Researcher: The target is nitrite reductase [NAD(P)H] from Planctomycetota, possibly a single domain of it: MKDDDELCICFHVSRRKVVQYIRVEKPSRVSQLSQCFGAGTGCGWCRPYLKQLMQQERPESLELPNAEAYASRRIEYRQQHP

The starting antibody Fv, numbered sequentially along each chain, is: VH: QVQLQESGPGLVKPSETLSLTCTVSGFSISLAAWHWVRQAPGKGLEWLGVISDKGTTFYNTPFTSRLTISVDTSKNQFSLKLSSVTAADTAVYYCARQNGSALDHWGQGTLVTVSS VL: EIVLTQSPDFQSVTPKEKVTITCRASQSVEDDLHWYQQKPDQSPKLLIKHADELESGIPSRFSGSGSGTDFTLTINSLEAEDAATYYCQQFIRIPQTFGQGTKLEIK

Structure prediction before any mutation:
Amino acid sequence: MKDDDELCICFHVSRRKVVQYIRVEKPSRVSQLSQCFGAGTGCGWCRPYLKQLMQQERPESLELPNAEAYASRRIEYRQQHP
Amino acid sequence: QVQLQESGPGLVKPSETLSLTCTVSGFSISLAAWHWVRQAPGKGLEWLGVISDKGTTFYNTPFTSRLTISVDTSKNQFSLKLSSVTAADTAVYYCARQNGSALDHWGQGTLVTVSS
Amino acid sequence: EIVLTQSPDFQSVTPKEKVTITCRASQSVEDDLHWYQQKPDQSPKLLIKHADELESGIPSRFSGSGSGTDFTLTINSLEAEDAATYYCQQFIRIPQTFGQGTKLEIK
Repeated sequence: MKDDDELCICFHVSRRKVVQYIRVEKPSRVSQLSQCFGAGTGCGWCRPYLKQLMQQERPESLELPNAEAYASRRIEYRQQHP
Repeated sequence: QVQLQESGPGLVKPSETLSLTCTVSGFSISLAAWHWVRQAPGKGLEWLGVISDKGTTFYNTPFTSRLTISVDTSKNQFSLKLSSVTAADTAVYYCARQNGSALDHWGQGTLVTVSS
Repeated sequence: EIVLTQSPDFQSVTPKEKVTITCRASQSVEDDLHWYQQKPDQSPKLLIKHADELESGIPSRFSGSGSGTDFTLTINSLEAEDAATYYCQQFIRIPQTFGQGTKLEIK
């Protein structure tokens, strides 16, 4: 996943914006990432990845699936969580 | 401070379209997500839908075919249209601002009655 | 859809007593559970966000606790102005849902 790829597809929130929010605001809870333009308050798909980013000392270094794979797996997720 | 105010007709005939506008002051509508919530008389709160800061909409399942939420950034307003109304759509309608994952500012609410 | 079930539906309470209201979620909502107060003929007002974070301007007699599926709103020393209906709301997943409400009345 590149920096400008959408991490929260529901609210169109990029990885860059989430990583920047974590570095500047230093939230203590994953749920507080919702202050970054509603990230994590949509379909639920991105919440495990938001948790992983919060656990990293260097969130910009976390390896995430590329945009195509990420979007495809989200479609499967949504089919299982209607 | 941030203020929200609902406006629109208080009486709508069955089968017609209920149309409401929420006017936002003290805050730019393009910086948040905005919700519609309703409450039938003597009943609890029912979430209708949301429009994101980028114009993406999500609607509660029973309303997906009848509900439209839209935004007019030039007027700092967002609106609700609910088509094919029945008496079951009689309620107080609230607009609200999403701040993080909570609804921190609400309008006063406006009663819409669906009656012949 | 995540169903929130509040208890009790209704409670008649005496001023200065401690009041406890519960909210149970049909599946985990982690800490994305919020509490609102609605007085008669008024719009809802946010009291507590993220299960336990008191909203600015809300009296310290209000508190919240819980995570996952079981949550509690507590009013430590009830005042007459606290007569209202209280709602929990989950925000972890669309569609957002509310509990059915708990109405408190003063004896």

Modeller: Every structure and binding effect here is predicted; nothing is measured.

Researcher: The first step combines VH L31N, D53G and F58H with VL E55L. VH F58 rests against target C10 and F11, VH D53 grazes target F37, and the other two make no steady contact. Do these swaps reduce affinity?

Modeller: Yes, they reduce predicted affinity, so the start remains the best design so far. The variant has no reliable pose, and the loss cannot be assigned to any one swap.

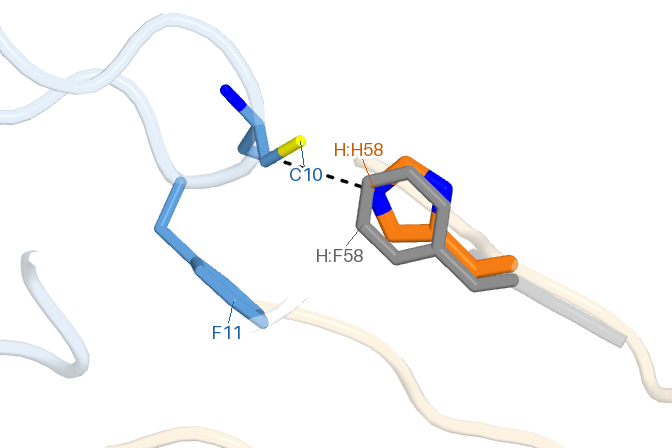
VH F58H beside target C10 and F11, with the old side chain gray, the new one orange and target residues blue. The close-ups each come from a single predicted structure, whose polar contacts are dashed; the text follows the consensus of the predictions, so the two can differ.

Researcher: VH A33 and D53 lightly touch target F11 and F37, respectively. I'm deciding whether to order VH A33F with D53G. Does it bind better or worse than the best design so far?

Modeller: Worse; predicted binding drops sharply. No dependable pose emerges. A rigid ring may be too bulky at VH 33, or glycine may loosen CDR-H2.

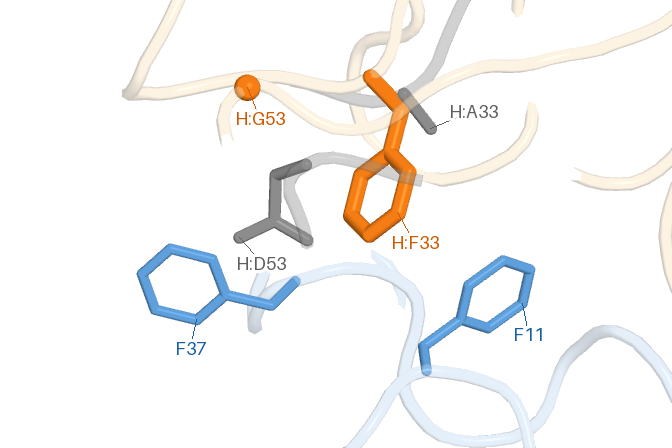
VH A33F and D53G near target F11 and F37.

Researcher: Next come VH F58G, G100R and S101K with VL F91L. VH F58 contacts target C10 and F11, VH G100 skims target S34, Q35 and T41, VH S101 has a backbone hydrogen bond with target S34, and VL F91 leans on target T41. Do they raise, lower or preserve binding?

Modeller: They lower predicted binding greatly. The new contacts are uncertain, but two long, positive side chains may be unwelcome near target R47, and glycine leaves nothing to cover target F11.

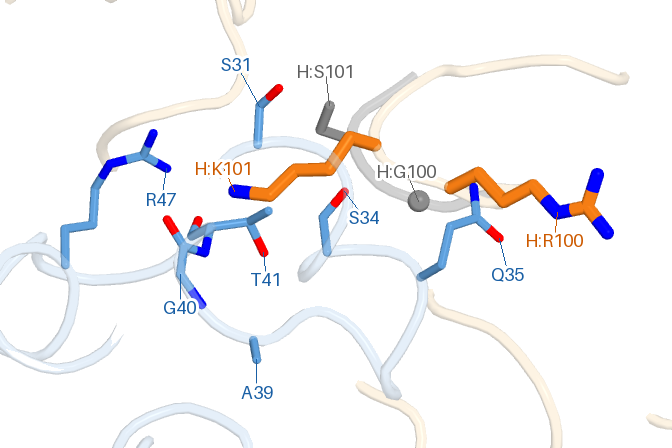
VH S101K and G100R laid onto the earlier pose, near target S34, Q35, T41 and R47.

Researcher: VH N99 hydrogen-bonds to target Q35, and VL R93 lies against target C43. Does VH N99P with VL R93P disrupt association?

Modeller: Yes, modelled association is severely disrupted, with no clear pose. Proline restricts the backbone and removes its amide hydrogen, so either CDR3 loop might lose its shape.

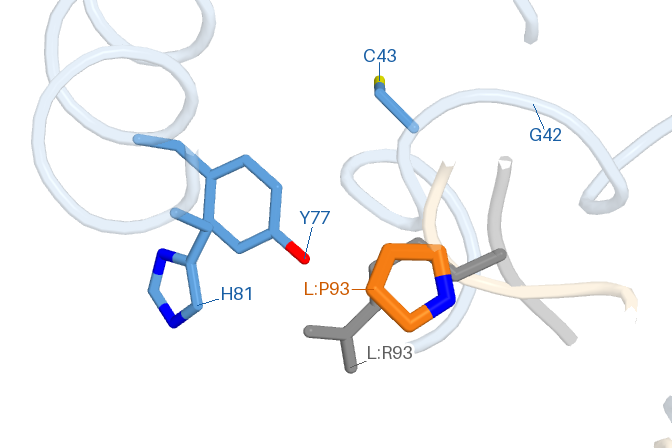
VL R93P near target G42, C43, Y77 and H81.

Researcher: Besides the VL R93 contact with target C43, VL I94 sits against target G42, their backbones hydrogen-bonded. Categorise VL R93N with I94T: affinity-enhancing, affinity-reducing or affinity-neutral.

Modeller: Strongly affinity-reducing in the prediction. The pose is unresolved, though both side chains become smaller and may cover this target loop less well.

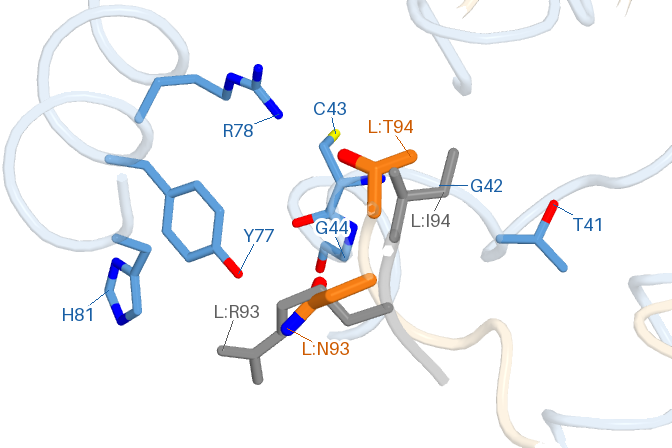
VL R93N and I94T beside target T41, G42, C43 and G44.

Researcher: Take VH D53M, T56H and Q98N with VL F91Q. VH D53 brushes target F37, VH T56 hydrogen-bonds to target H12, and target T41 has a hydrogen bond with VH Q98 and packing from VL F91. Is this variant going to bind worse?

Modeller: Yes, it is predicted to bind much worse, and it cannot be placed reliably. Both partners of target T41 change together, and the shorter asparagine may not reach it.

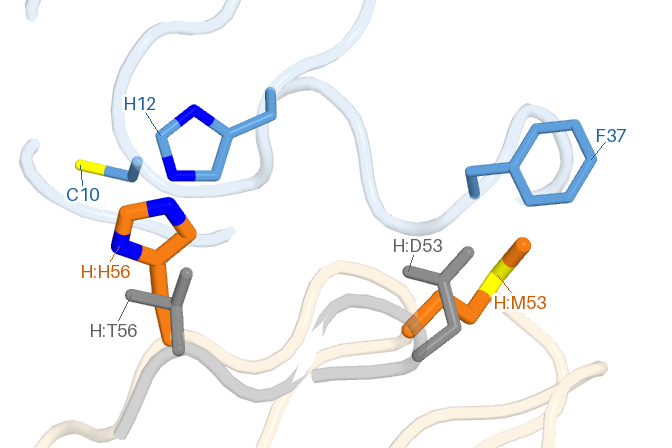
VH D53M and T56H overlaid on the earlier pose, with target C10, H12 and F37.

Researcher: VL E30 forms salt bridges with target R47 and K51, while VL R93 touches target C43. Does VL E30D with R93I reduce affinity?

Modeller: Yes, computed affinity falls. There are no trustworthy contacts to explain it. Aspartate keeps the negative charge, so the branched isoleucine is a plausible cause, but this step doesn't separate them.

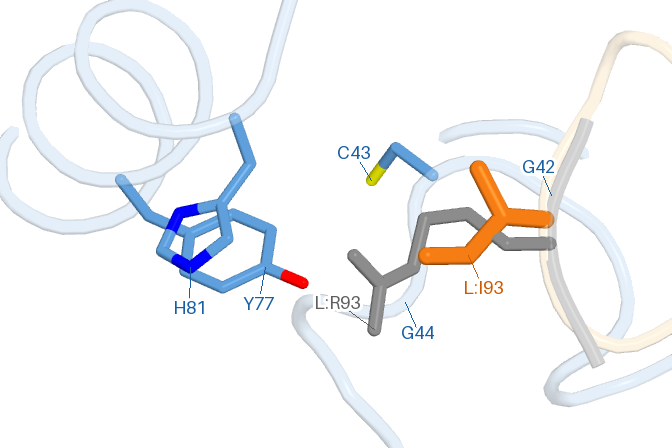
VL R93I with target G42, C43, G44, Y77 and H81.

Researcher: Suppose I order VH Q98T with G100D. VH Q98 hydrogen-bonds to target T41, and VH G100 just reaches target S34, Q35 and T41. Is binding better or worse?

Modeller: Worse; expected binding drops steeply, and the pose is uncertain. Threonine may be too short for the hydrogen bond, and aspartate may crowd a spot where glycine fits.

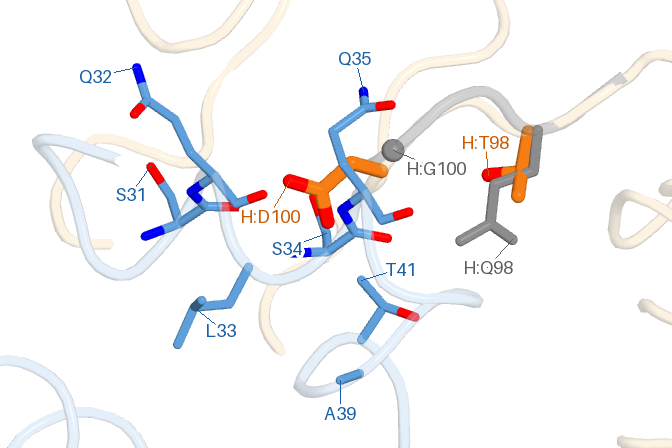
VH G100D and Q98T placed on the earlier pose, near target S34, Q35 and T41.

Researcher: Now VH D53V, F58V and G100P with VL R93M. VH D53 grazes target F37, VH F58 covers target C10 and F11, VH G100 skims target S34, Q35 and T41, and VL R93 meets target C43. Is binding raised, lowered or preserved?

Modeller: Lowered substantially, by prediction. Without a firm pose the cause is open; proline could distort CDR-H3, and valine offers less packing surface than a ring.

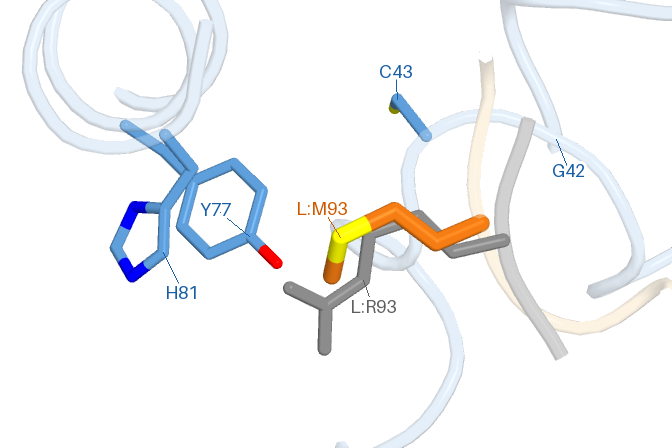
VL R93M beside target G42, C43, Y77 and H81.

Researcher: VL E30Y and R93H replace the salt-bridge partner of target R47 and K51 and the residue against target C43. Do they disrupt association?

Modeller: Yes, predicted association is heavily disrupted. No convincing pose appears, but neutral tyrosine cannot keep those salt bridges, which may contribute.

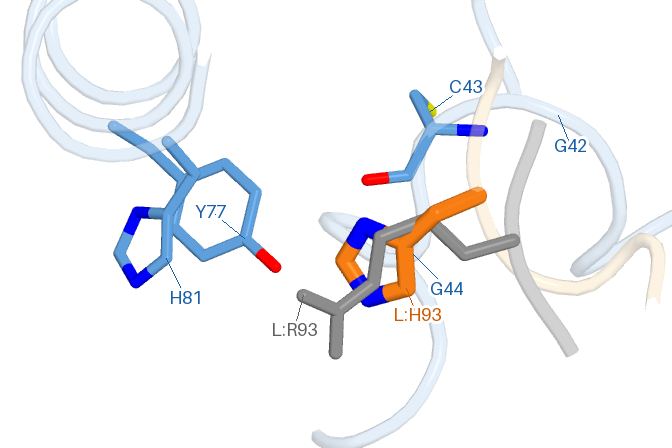
VL R93H near target G42, C43, G44, Y77 and H81.

Researcher: Consider VH T56F and S101Q with VL D32E and I92Q. VH T56 hydrogen-bonds to target H12, and VH S101 has its backbone bond with target S34. Target R47 forms a salt bridge with VL D32 and rests against VL I92. How do you categorise this set?

Modeller: As strongly affinity-reducing in the model, with no settled pose. Phenylalanine lacks threonine's hydrogen-bonding hydroxyl, and the longer polar side chains may fit poorly.

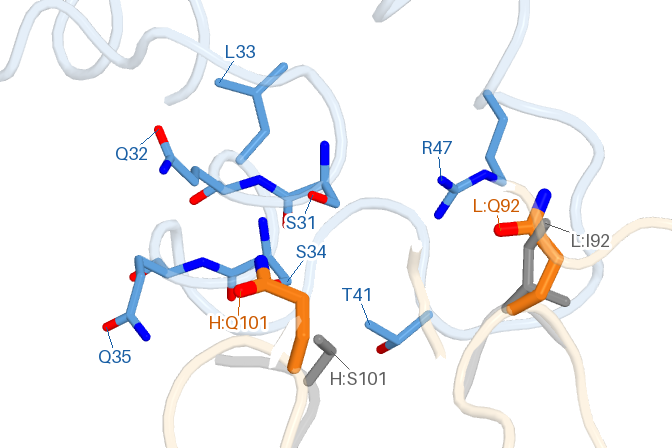
VL I92Q and VH S101Q superimposed on the earlier pose, with target S34, Q35, T41 and R47.

Researcher: This step joins VH G100P to VL E30D, D31L and D52P. VH G100 brushes target S34, Q35 and T41, and VL E30 pairs with target R47 and K51. VL D31 and D52 form salt bridges with target R29, the former also hydrogen-bonding to target S31. Will it bind worse?

Modeller: Yes, far worse in the prediction. Its placement is unclear, but removing two acids around target R29 could be costly, as could adding two prolines.

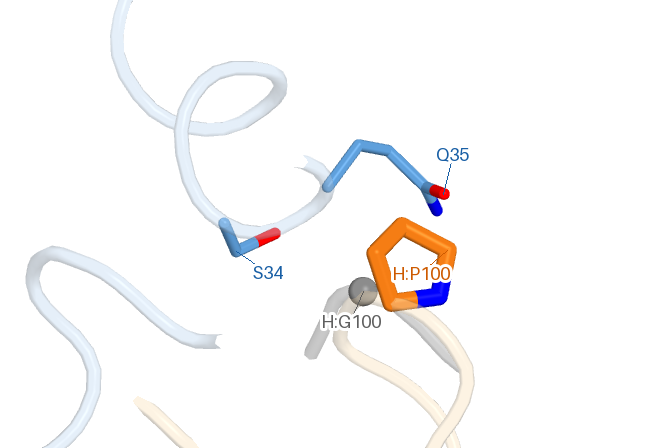
VH G100P laid onto the earlier pose, beside target S34 and Q35.

Researcher: Then VH D53E, F58V and N99G with VL E30Q. In that order, the old residues graze target F37, cover target C10 and F11, hydrogen-bond to target Q35, and pair with target R47 and K51. Do the swaps reduce affinity?

Modeller: Yes, they greatly reduce predicted affinity. The contacts can't be read reliably; losing the charge at VL 30 and the ring at VH 58 are both plausible costs.

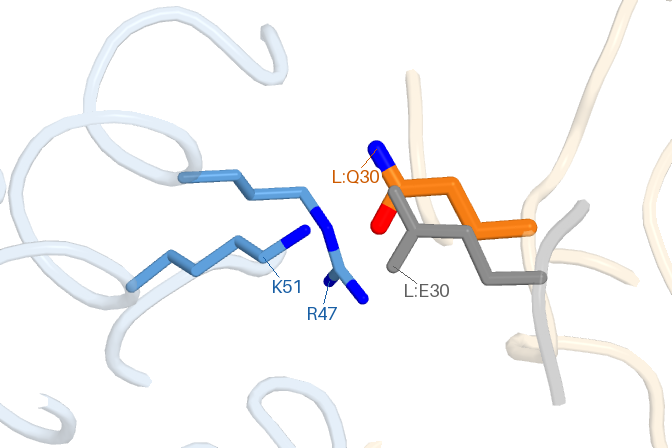
VL E30Q with target R47 and K51.

Researcher: I'm weighing an order for VH A33V with VL I94T. VH A33 just reaches target F11, and VL I94 holds target G42 through packing and a backbone hydrogen bond. Better or worse?

Modeller: Worse; modelled binding drops, without a dependable pose. Both variants carrying VL I94T lose, which suggests that a small polar residue suits it poorly, though neither isolates that swap.

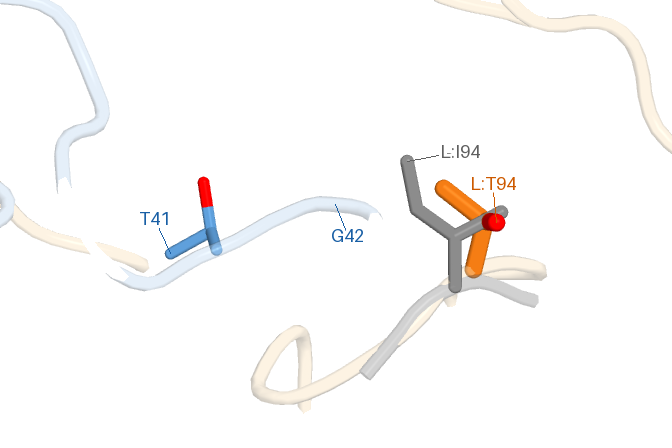
VL I94T beside target T41 and G42.

Researcher: VL I92 lies against target R47, and VL R93 against target C43. Indicate whether VL I92M with R93N raises, lowers or preserves binding.

Modeller: It lowers predicted binding, so the start is still the best design so far. The pose is too uncertain to explain the loss, though asparagine may lack the reach of arginine.

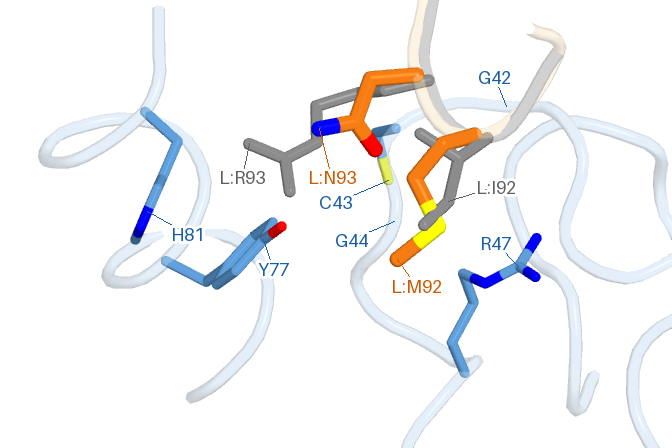
VL R93N and I92M near target G42, C43, G44 and R47.

Researcher: VH A33 only grazes target F11, while VL D32 forms a salt bridge with target R47. Does VH A33L with VL D32L disrupt association?

Modeller: No, predicted association is strongly promoted, and both swaps enter the best design so far. VH L33 nestles against target F11 and F37, and VL L32 trades the salt bridge for packing against target S31. Target F11 also gains contact with VL I94 and loses it with VH S52.

Leucine at VH 33 probably fills a hydrophobic gap beside the two rings, where valine may be too short and phenylalanine too bulky. At VL 32, burying a charge may cost more than the salt bridge returns. The swaps arrive together, so neither can take the credit alone.

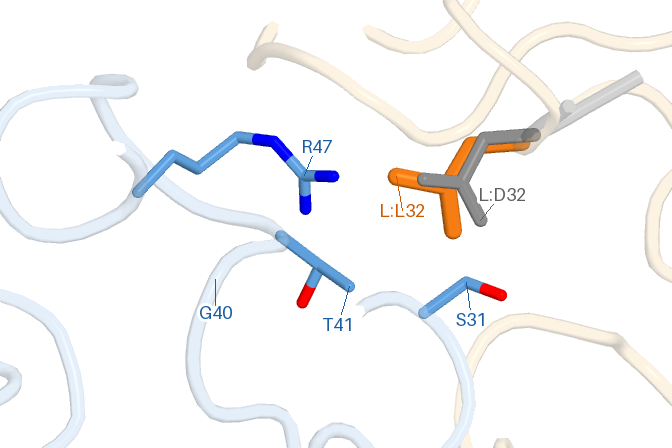
VL D32L with target S31, G40, T41 and R47.

Researcher: On that design come VH F58H and VL H50Q, F91M and I94F. VH F58 covers target C10 and F11. VL H50 touches target S31 and has a backbone hydrogen bond with target R29. VL F91 leans on target T41, and VL I94 contacts target F11 and G42, bonding to the latter's backbone. Affinity-enhancing, affinity-reducing or affinity-neutral?

Modeller: Affinity-enhancing in the prediction, and all four are carried forward. VL F94 spreads across target C10, F11, G42 and C43, keeping the backbone bond. VH H58 rests on target C10 and hydrogen-bonds to its backbone. VL Q50 retains the old contacts and adds a hydrogen bond to target S31. However, VL M91 only brushes target G40 and T41, and VH N99 loses its bond to target Q35.

The wider packing and new hydrogen bonds probably outweigh those losses. VH F58H also appears in the losing first step, so the accompanying swaps evidently matter.

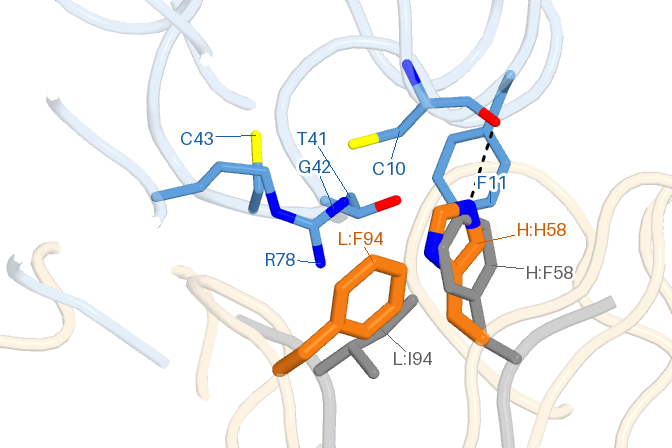
VL I94F and VH F58H beside target C10, F11, G42 and C43.

Researcher: VL E30 has salt bridges with target R47 and K51, and VL E53 with target R29. Is VL E30D with E53Q going to bind worse?

Modeller: No, about equally by prediction, and neither swap is kept. VL D30 retains both salt bridges. VL Q53 hardly reaches target R29, while VL Q50 gains a hydrogen bond to the backbone of target S31. VL D31 and D52 may already supply enough charge for target R29.

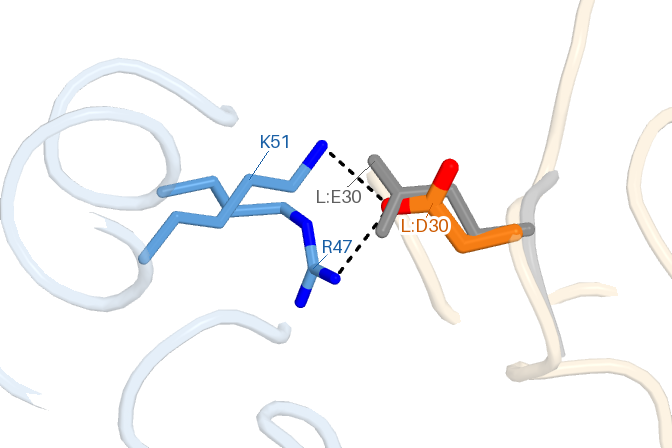
VL E30D beside target R47 and K51.

Researcher: Which design is best overall?

Modeller: The one carrying VH A33L and F58H with VL D32L, H50Q, F91M and I94F. It has a confidently modelled interface and is predicted to bind far better than the start: VH: QVQLQESGPGLVKPSETLSLTCTVSGFSISLALWHWVRQAPGKGLEWLGVISDKGTTHYNTPFTSRLTISVDTSKNQFSLKLSSVTAADTAVYYCARQNGSALDHWGQGTLVTVSS VL: EIVLTQSPDFQSVTPKEKVTITCRASQSVEDLLHWYQQKPDQSPKLLIKQADELESGIPSRFSGSGSGTDFTLTINSLEAEDAATYYCQQMIRFPQTFGQGTKLEIK

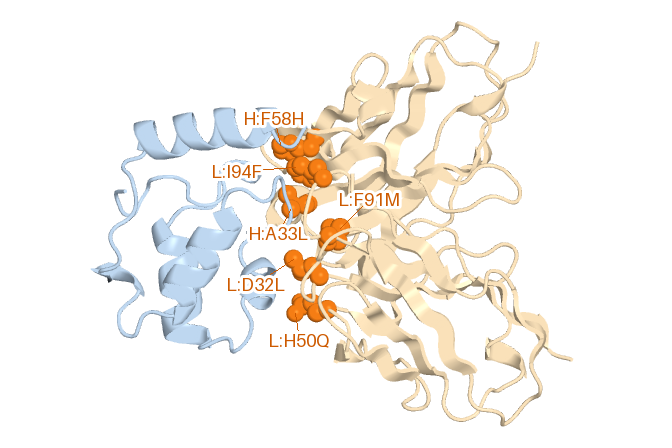
The whole final complex, with the target pale blue, the binder pale orange and side chains that differ from the start as orange spheres.

Researcher: What does this target want from a binder?

Modeller: The predictions favor hydrophobic cover around target F11, with leucine at VH 33 and phenylalanine at VL 94, and histidine at VH 58 bonding to target C10. Beside target S31, they favor leucine at VL 32 and glutamine at VL 50.

They also favor acids facing the basic residues: VL 30, where either acid appears to serve, for target R47 and K51, and VL 31 and 52 for target R29. The charge at VL 53 looks dispensable. The best design keeps hydrogen bonds from VH T56 to target H12, VH S101 to target S34, and VH Q98 and VL Q96 to target T41, plus the packing of VL I92 and R93.

The predictions disfavor prolines in these loops, replacing VH G100 or VL R93, shrinking VH 58 to glycine or valine, threonine at VL 94, and removing the charge at VL 30. Each preference is an inference from swaps made in combination.